# Tuning a nanobody against nitrite reductase

The target is nitrite reductase from Lysinibacillus xylanilyticus.

Target sequence: MDGRTALDTKKIDNNIKKLRMYPWFNELYDHKEHHRSFFANIKVRKYLESSLRVSRLLNNEREQKRFIRMLEEVAQVRNK

Starting nanobody, numbered sequentially: QVQLQESGGGLVQAGGSLRLSCAASGYTFSIYTMGWYRQAPGKEREFVAAISYLGSTKYADSVKGRFTISRDNAKNTVYLQMNSLKPEDTAVYYCAARSISSPEFRYWGQGTQVTVSS

Structure prediction before any mutation:
């Protein structure tokens, strides 16, 4: 595996910082079932590395629903 | 577009209980904060209870400990369990919905009458 799969942790953390200015995202980020996924789940962190997806997440209800469903799915796998 | 339909209102004696239901139609219910408001004759509509899309609840002081809001996302339904009812709880009860990105409740049901006799 070359270095192309490495996460840009600084970009992810900056994107999370921007999203946390919105109350609905801050509630989700601080939720006990989901909080760990933001720093420990590769699928979630890869999603949040994309500035395009982050922009859609702020502006599009279908994208918001998709993101929340993804968080629910990764939490269910963790709890099995 | 979200449409809301309340049910479960009626006449009940003081000290009794009622359970209100609000059926929502819409493809995005799971990202909506749901609420209950009430309006007595000659008064302004007042907040009763709300439940966030993640299940966090808030209550008006006048109903804390007596009313419980809950939601079932699989059924697109929000509930208001009303216990220890008092005559001052008499009102038309409205279901309301707000998307997580909206600052205000924009969708309202038609209301259901709750009458508490002494």
């Amino acid at each position: 595996m070359d270095g192309r799969t490495a996460l840009d942790t600084k970009k992810i953390d900056n994107n999370i910082k921007k999203l946390r200015m919105y109350p609905w995202f801050n509630e989700l980020y601080d939720h006990k079932e989901h909080h760990r996924s933001f720093f420990a789940n590769i699928k979630v962190r890869k999603y949040l590395e994309s500035s395009l997806r982050v922009s859609r997440l702020l502006n599009n209800e279908r994208e918001q629903k998709r993101f929340i469903r993804m968080l629910e799915e990764v939490a269910q796998v963790r709890n099995k | 577009q979200v449409q809301l339909q309340e049910s479960g209102g009626g006449l009940v004696q003081a000290g009794g209980s009622l359970r209100l239901s609000c059926a929502a139609s819409g493809y995005t219910f799971s990202i909506y904060t749901m609420g209950w408001y009430r309006q007595a004759p000659g008064k302004e509509r007042e907040f009763v209870a709300a439940i966030s899309y993640l299940g966090s609840t808030k209550y008006a002081d006048s109903v804390k400990g007596r009313f419980t809001i809950s939601r079932d996302n699989a059924k697109n339904t929000v509930y208001l369990q009303m216990n220890s009812l008092k005559p001052e709880d008499t009102a038309v009860y409205y279901c309301a919905a707000r998307s997580i990105s909206s600052p205000e409740f924009r969708y309202w049901g038609q209301g259901t009458q709750v009458t508490v006799s002494s």

Every structure and outcome here is a computer prediction, and none has been measured.

## Round 1: Y27D, I100N, S101L

In the binder's CDR1 loop, Y27 makes a backbone hydrogen bond to target K65. In CDR3, I100 rests against target W24 and Q64, while S101 grazes Q64. Predicted affinity improves after these substitutions, and the variant becomes the current lead.

D27 keeps the backbone bond and adds a salt bridge to target R62. N100 stays against W24 and hydrogen-bonds to Q64, L101 meets target N59 and E61, and binder I31 reaches target I68. Better polar pairing and extra packing may both contribute.

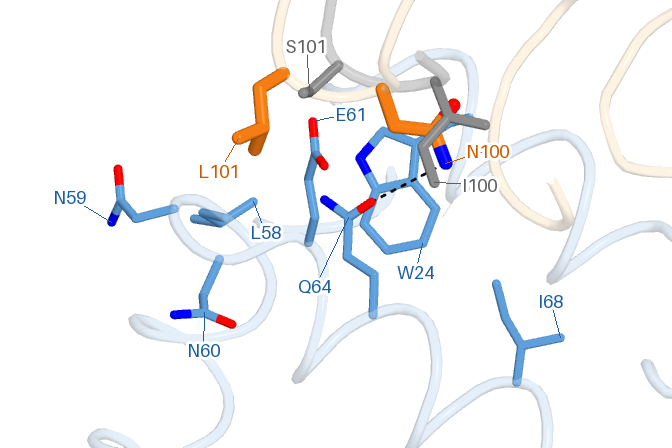
I100N and S101L, with old side chains gray and new ones orange, beside target W24, N59, E61 and Q64 in blue. Here and below, any dashes link polar atoms that lie close in one sampled model; some don't hold up in repeat predictions, and the text doesn't count them.

## Round 2: N100R

Arginine replaces the asparagine that touches target W24 and bonds to Q64. This sequence is predicted to bind far more loosely. No reliable pose emerges, but arginine may be too long for the site.

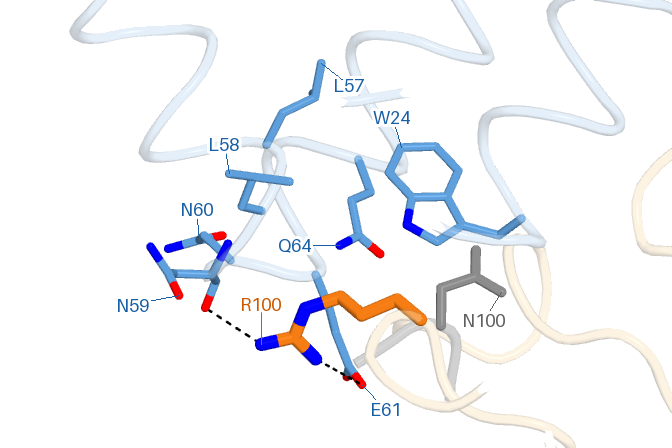
N100R near target W24, E61 and Q64.

## Round 3: S30G, I31L, Y32A

In CDR1, S30 brushes target K65, I31 lies against E61, K65 and I68, and Y32 packs and hydrogen-bonds with E61. Once these substitutions are made, the binder is expected to grip far more loosely than the current lead. Its placement is uncertain, and losing the tyrosine is only one possible cause.

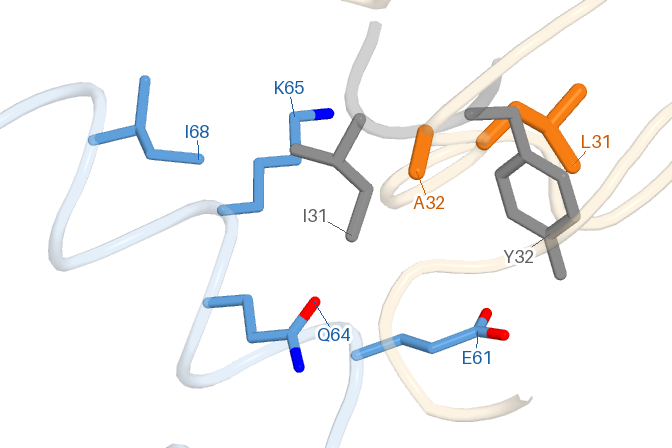
I31L and Y32A, laid onto the earlier pose, near target E61, K65 and I68.

## Round 4: S99D, N100L, L101F

In CDR3, S99 skims target E61, N100 engages W24 and Q64, and L101 touches N59 and E61. The computed call: binding is sharply down. There is no dependable structure, though aspartate could repel E61 and leucine cannot reproduce asparagine's side-chain hydrogen bonding.

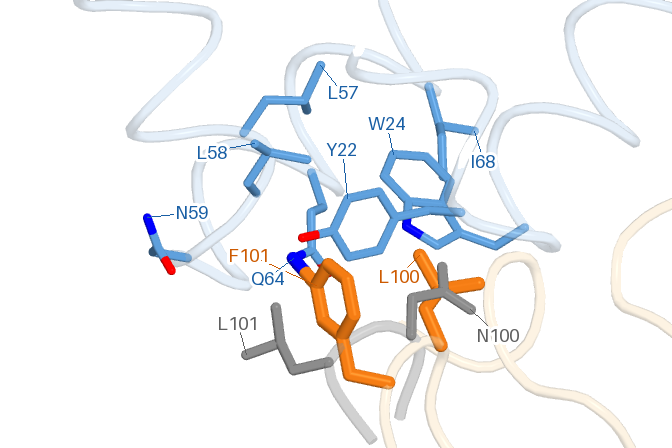
L101F and N100L near target W24, N59 and Q64.

## Round 5: N100W

Tryptophan replaces the small CDR3 amide beside target W24 and Q64. Predicted affinity is greatly reduced.

The ring contacts target W24, F25, L57 and Q64, but the hydrogen bond disappears and binder L101 loses target N59 and E61. The added bulk seems to gain packing at its neighbor's expense.

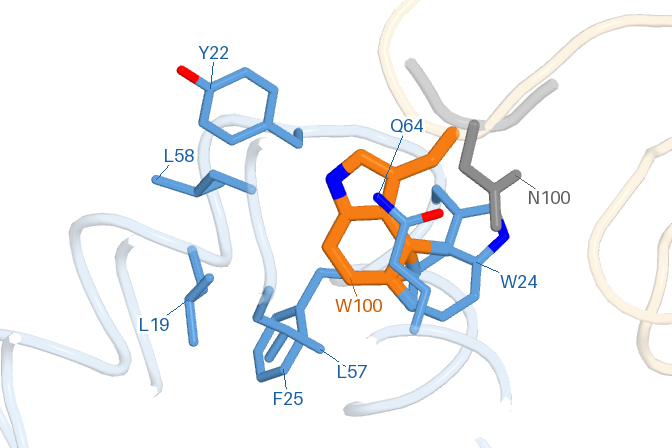
N100W among target W24, F25, L57 and Q64.

## Round 6: Y53H

Y53, in CDR2, hydrogen-bonds to the backbone of target W24 and leans on W24 and I68. The histidine version is modelled to bind much more loosely. H53 preserves the bond but loses the packing, suggesting that tyrosine's larger ring matters in its own right.

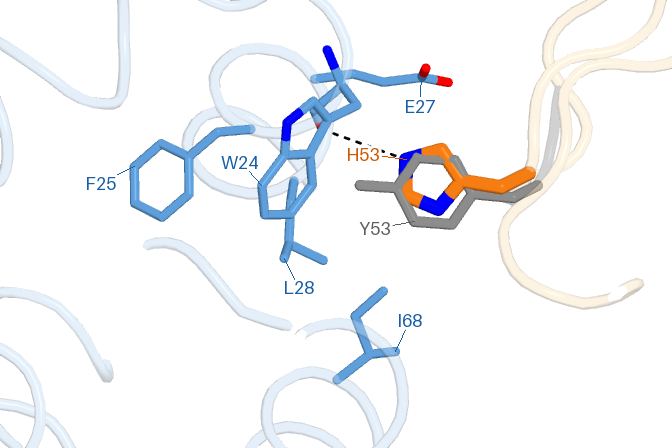
Y53H near target W24 and I68.

## Round 7: Y32Q

Binder Y32 lies against target E61 and hydrogen-bonds to it. With glutamine there, the expected grip is far weaker than the current lead's. No trustworthy pose results. Glutamine can also donate hydrogen bonds, so the ring's shape and rigidity may be what is missing.

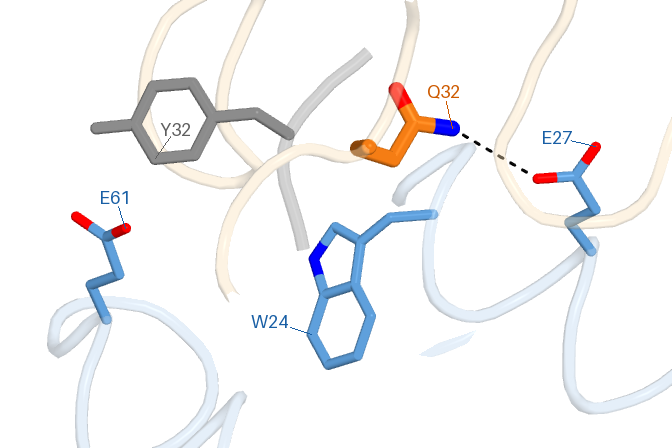
Y32Q near target W24, E27 and E61.

## Round 8: D27Y, S52M, N100L

Binder D27 engages target R62 and K65, S52 in CDR2 hydrogen-bonds to target E27, and N100 contacts W24 and Q64. The prediction here is that binding falls steeply. The complex is unresolved, but replacing small polar partners with larger, greasier ones plausibly costs hydrogen bonds.

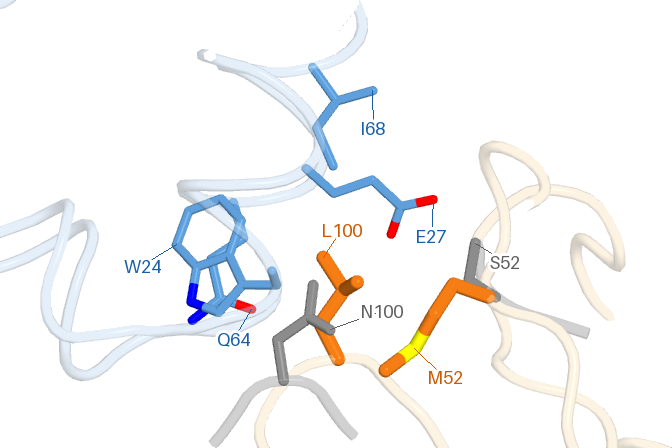
N100L and S52M near target W24, E27 and Q64.

## Round 9: D27Q, S52H, S99H

Binder D27 pairs with target R62 and K65, S52 bonds to target E27, and S99 lightly touches E61. Computed affinity drops heavily after these substitutions. No convincing pose is found, though histidines might crowd spaces that serines fit.

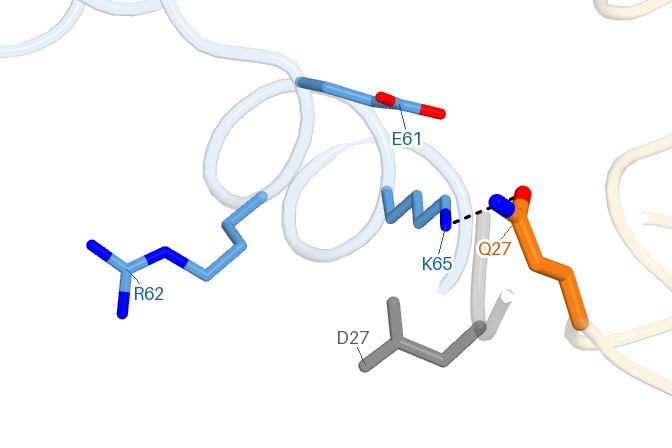
D27Q near target E61, R62 and K65.

## Round 10: I31P

Proline replaces the CDR1 isoleucine resting on target E61, K65 and I68. This sequence is predicted to bind much less tightly.

P31 still touches E61 and I68, but the loop's contacts rearrange. Binder D27 loses its bonds to target R62 and K65, binder T28 trades its hydrogen bond with E61 for a backbone bond to K65, and binder S30 picks up E61. Proline's constrained backbone probably reshapes CDR1 unfavorably.

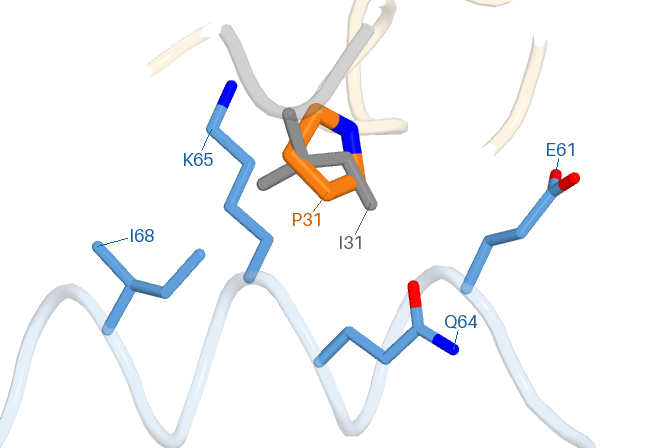
I31P near target E61, K65 and I68.

## Round 11: D27Y

Binder D27, salt-bridged to target R62 and backbone-bonded to K65, reverts to tyrosine. The expected grip is about as tight as that of the current lead, which keeps D27.

Y27 retains the backbone bond and lies against R62 and K65, apparently making up for the salt bridge. This points to the CDR3 pair for round 1's gain, and to S52M, N100L or both for round 8's loss.

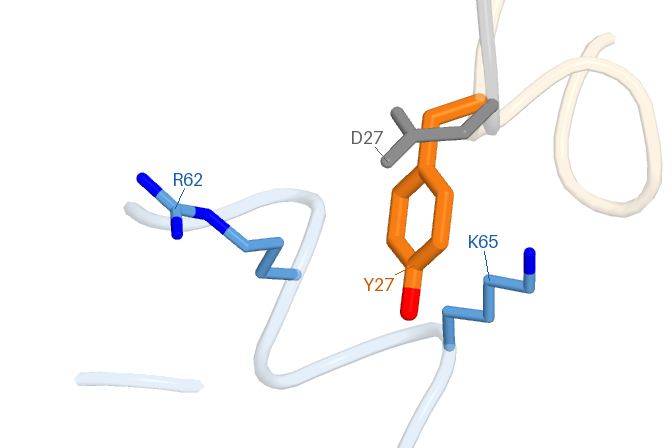
D27Y beside target R62 and K65.

## Round 12: L54Q

L54, in CDR2, nestles against target E27, L28 and H31. The modelled verdict on glutamine: binding is far down. Q54 keeps E27 and H31 but loses L28, suggesting that this target leucine needs a nonpolar partner.

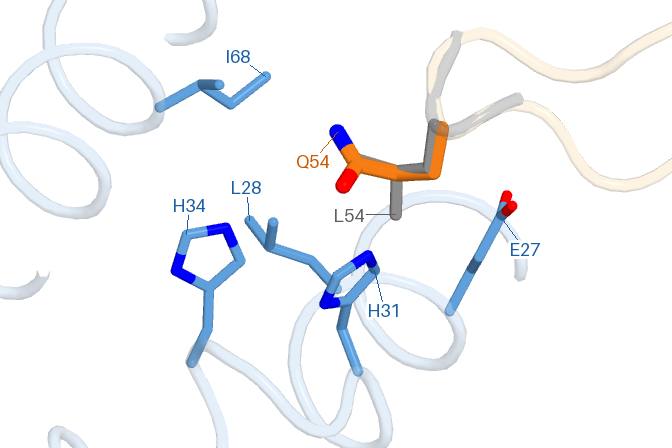
L54Q near target E27, L28 and H31.

## Round 13: I31V

Valine trims a carbon from binder I31, which touches target E61, K65 and I68. Predicted affinity improves, and this becomes the current lead.

V31 contacts E61, Q64 and K65, giving up I68, while binder T28 gains packing against target R62. The smaller, still beta-branched side chain may let CDR1 settle more comfortably on the target helix.

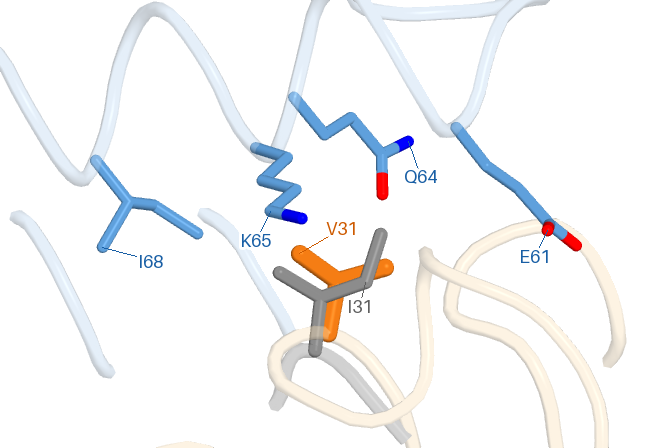
I31V near target E61, Q64, K65 and I68.

## Round 14: Y53R

Arginine replaces the binder tyrosine that bonds to target W24's backbone and sits against W24 and I68. The resulting sequence is predicted to bind far more loosely. It cannot be placed reliably, but a flexible, charged chain is probably a poor substitute for a ring on this hydrophobic patch.

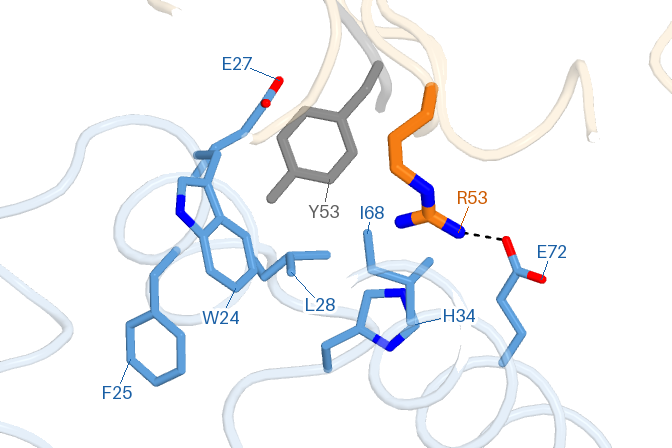
Y53R near target W24, L28 and I68.

## Round 15: S30E, V31L, L101N

Binder S30 grazes target K65, V31 touches E61, Q64 and K65, and L101 now rests on N59 alone. With these substitutions, the expected grip is much looser than the current lead's.

E30 forms a salt bridge to K65 and N101 hydrogen-bonds to Q64. However, L31 loses Q64, binder T28 stops packing against E61 and R62, and binder Y32 stops packing against E61. The new polar links apparently cannot repay the lost fit.

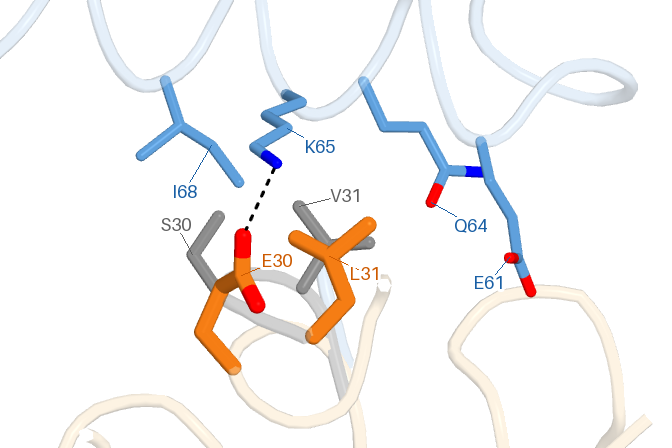
V31L and S30E near target E61, Q64 and K65.

## Round 16: D27N, Y53D, L54N

Binder D27 pairs with target R62 and K65, while Y53 and L54 cover target W24, I68, E27, L28 and H31. The computed call is a large fall in binding. No credible pose remains. Stripping CDR2 of its hydrophobic side chains is a likely cause, given rounds 6 and 12.

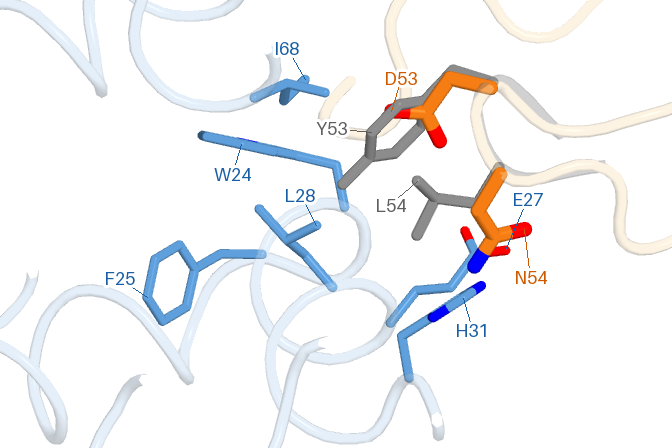
Y53D and L54N, laid onto the earlier pose, near target W24, L28 and I68.

## Round 17: S30T, L54A, N100G

Binder S30 skims target K65, L54 meets target E27, L28 and H31, and N100 engages W24 and Q64. Modelled affinity is greatly reduced. The geometry is uncertain, but alanine and glycine presumably leave useful contacts unfilled.

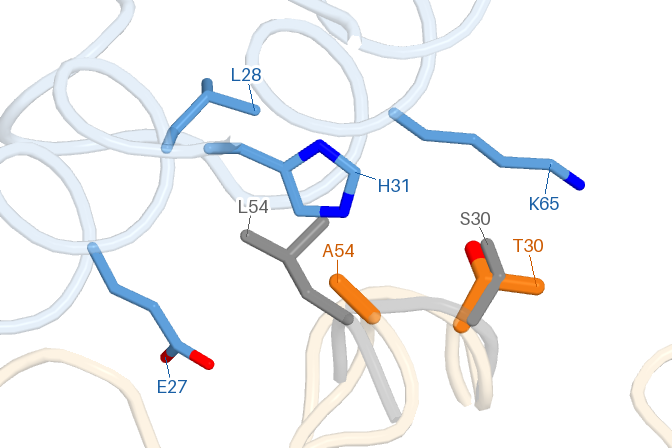
L54A and S30T, laid onto the earlier pose, near target E27, L28, H31 and K65.

## Round 18: S30R, S52N, S99T

Binder S30 and S99 only brush target K65 and E61, respectively, while S52 hydrogen-bonds to target E27. The substituted sequence is predicted to bind more loosely.

R30 forms a salt bridge with target E72, N52 keeps the bond to E27, and T99 presses against E61. These contacts look reasonable and do not explain the decline.

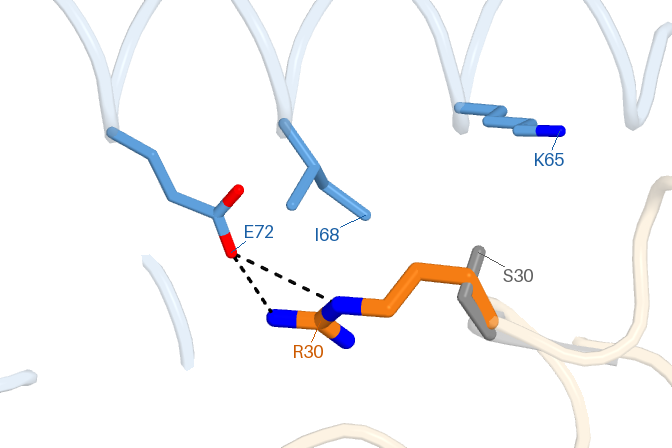
S30R near target K65, I68 and E72.

## Round 19: V31L, Y53R, L54M

Binder V31 sits against target E61, Q64 and K65, Y53 against W24 and I68, and L54 against E27, L28 and H31. Once they are replaced, the binder is expected to hold far more weakly than the current lead. No clear pose emerges. Y53R was damaging alone and could be sufficient explanation.

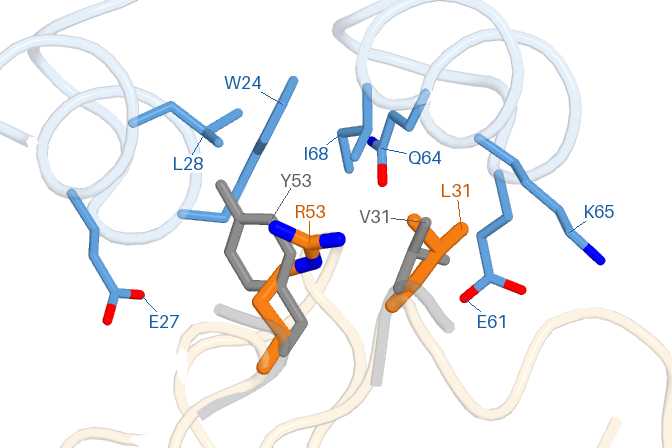
V31L and Y53R near target W24, E61, K65 and I68.

## What this target wants

The best design carries Y27D, I100N and S101L from round 1 and I31V from round 13. It is predicted to bind far better than the start, with a confidently modelled interface.

Final sequence: QVQLQESGGGLVQAGGSLRLSCAASGDTFSVYTMGWYRQAPGKEREFVAAISYLGSTKYADSVKGRFTISRDNAKNTVYLQMNSLKPEDTAVYYCAARSNLSPEFRYWGQGTQVTVSS

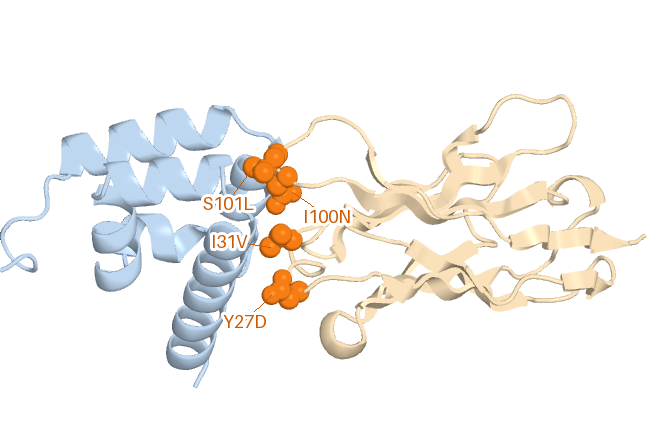
The final complex, with the target pale blue, the binder pale orange and the changed side chains as orange spheres.

In CDR2, the predictions favor tyrosine at 53 against target W24 and I68, and nonpolar leucine at 54 against target L28. Serine at 52 supplies a hydrogen bond to target E27, though it is never varied alone.

In CDR1, they favor compact valine at 31 and tyrosine at 32, fitted to the target helix around E61. Position 27 accepts aspartate or tyrosine, both keeping the backbone bond to target K65. In CDR3, the preferred pairing is a small polar asparagine at 100, bonding to target Q64, with leucine at 101 against target N59.

The predictions argue against proline at binder position 31, bulky residues at 100, replacing the tyrosines at 32 and 53, and polar residues at 54. They also warn against chasing a new contact at the cost of the packing around it.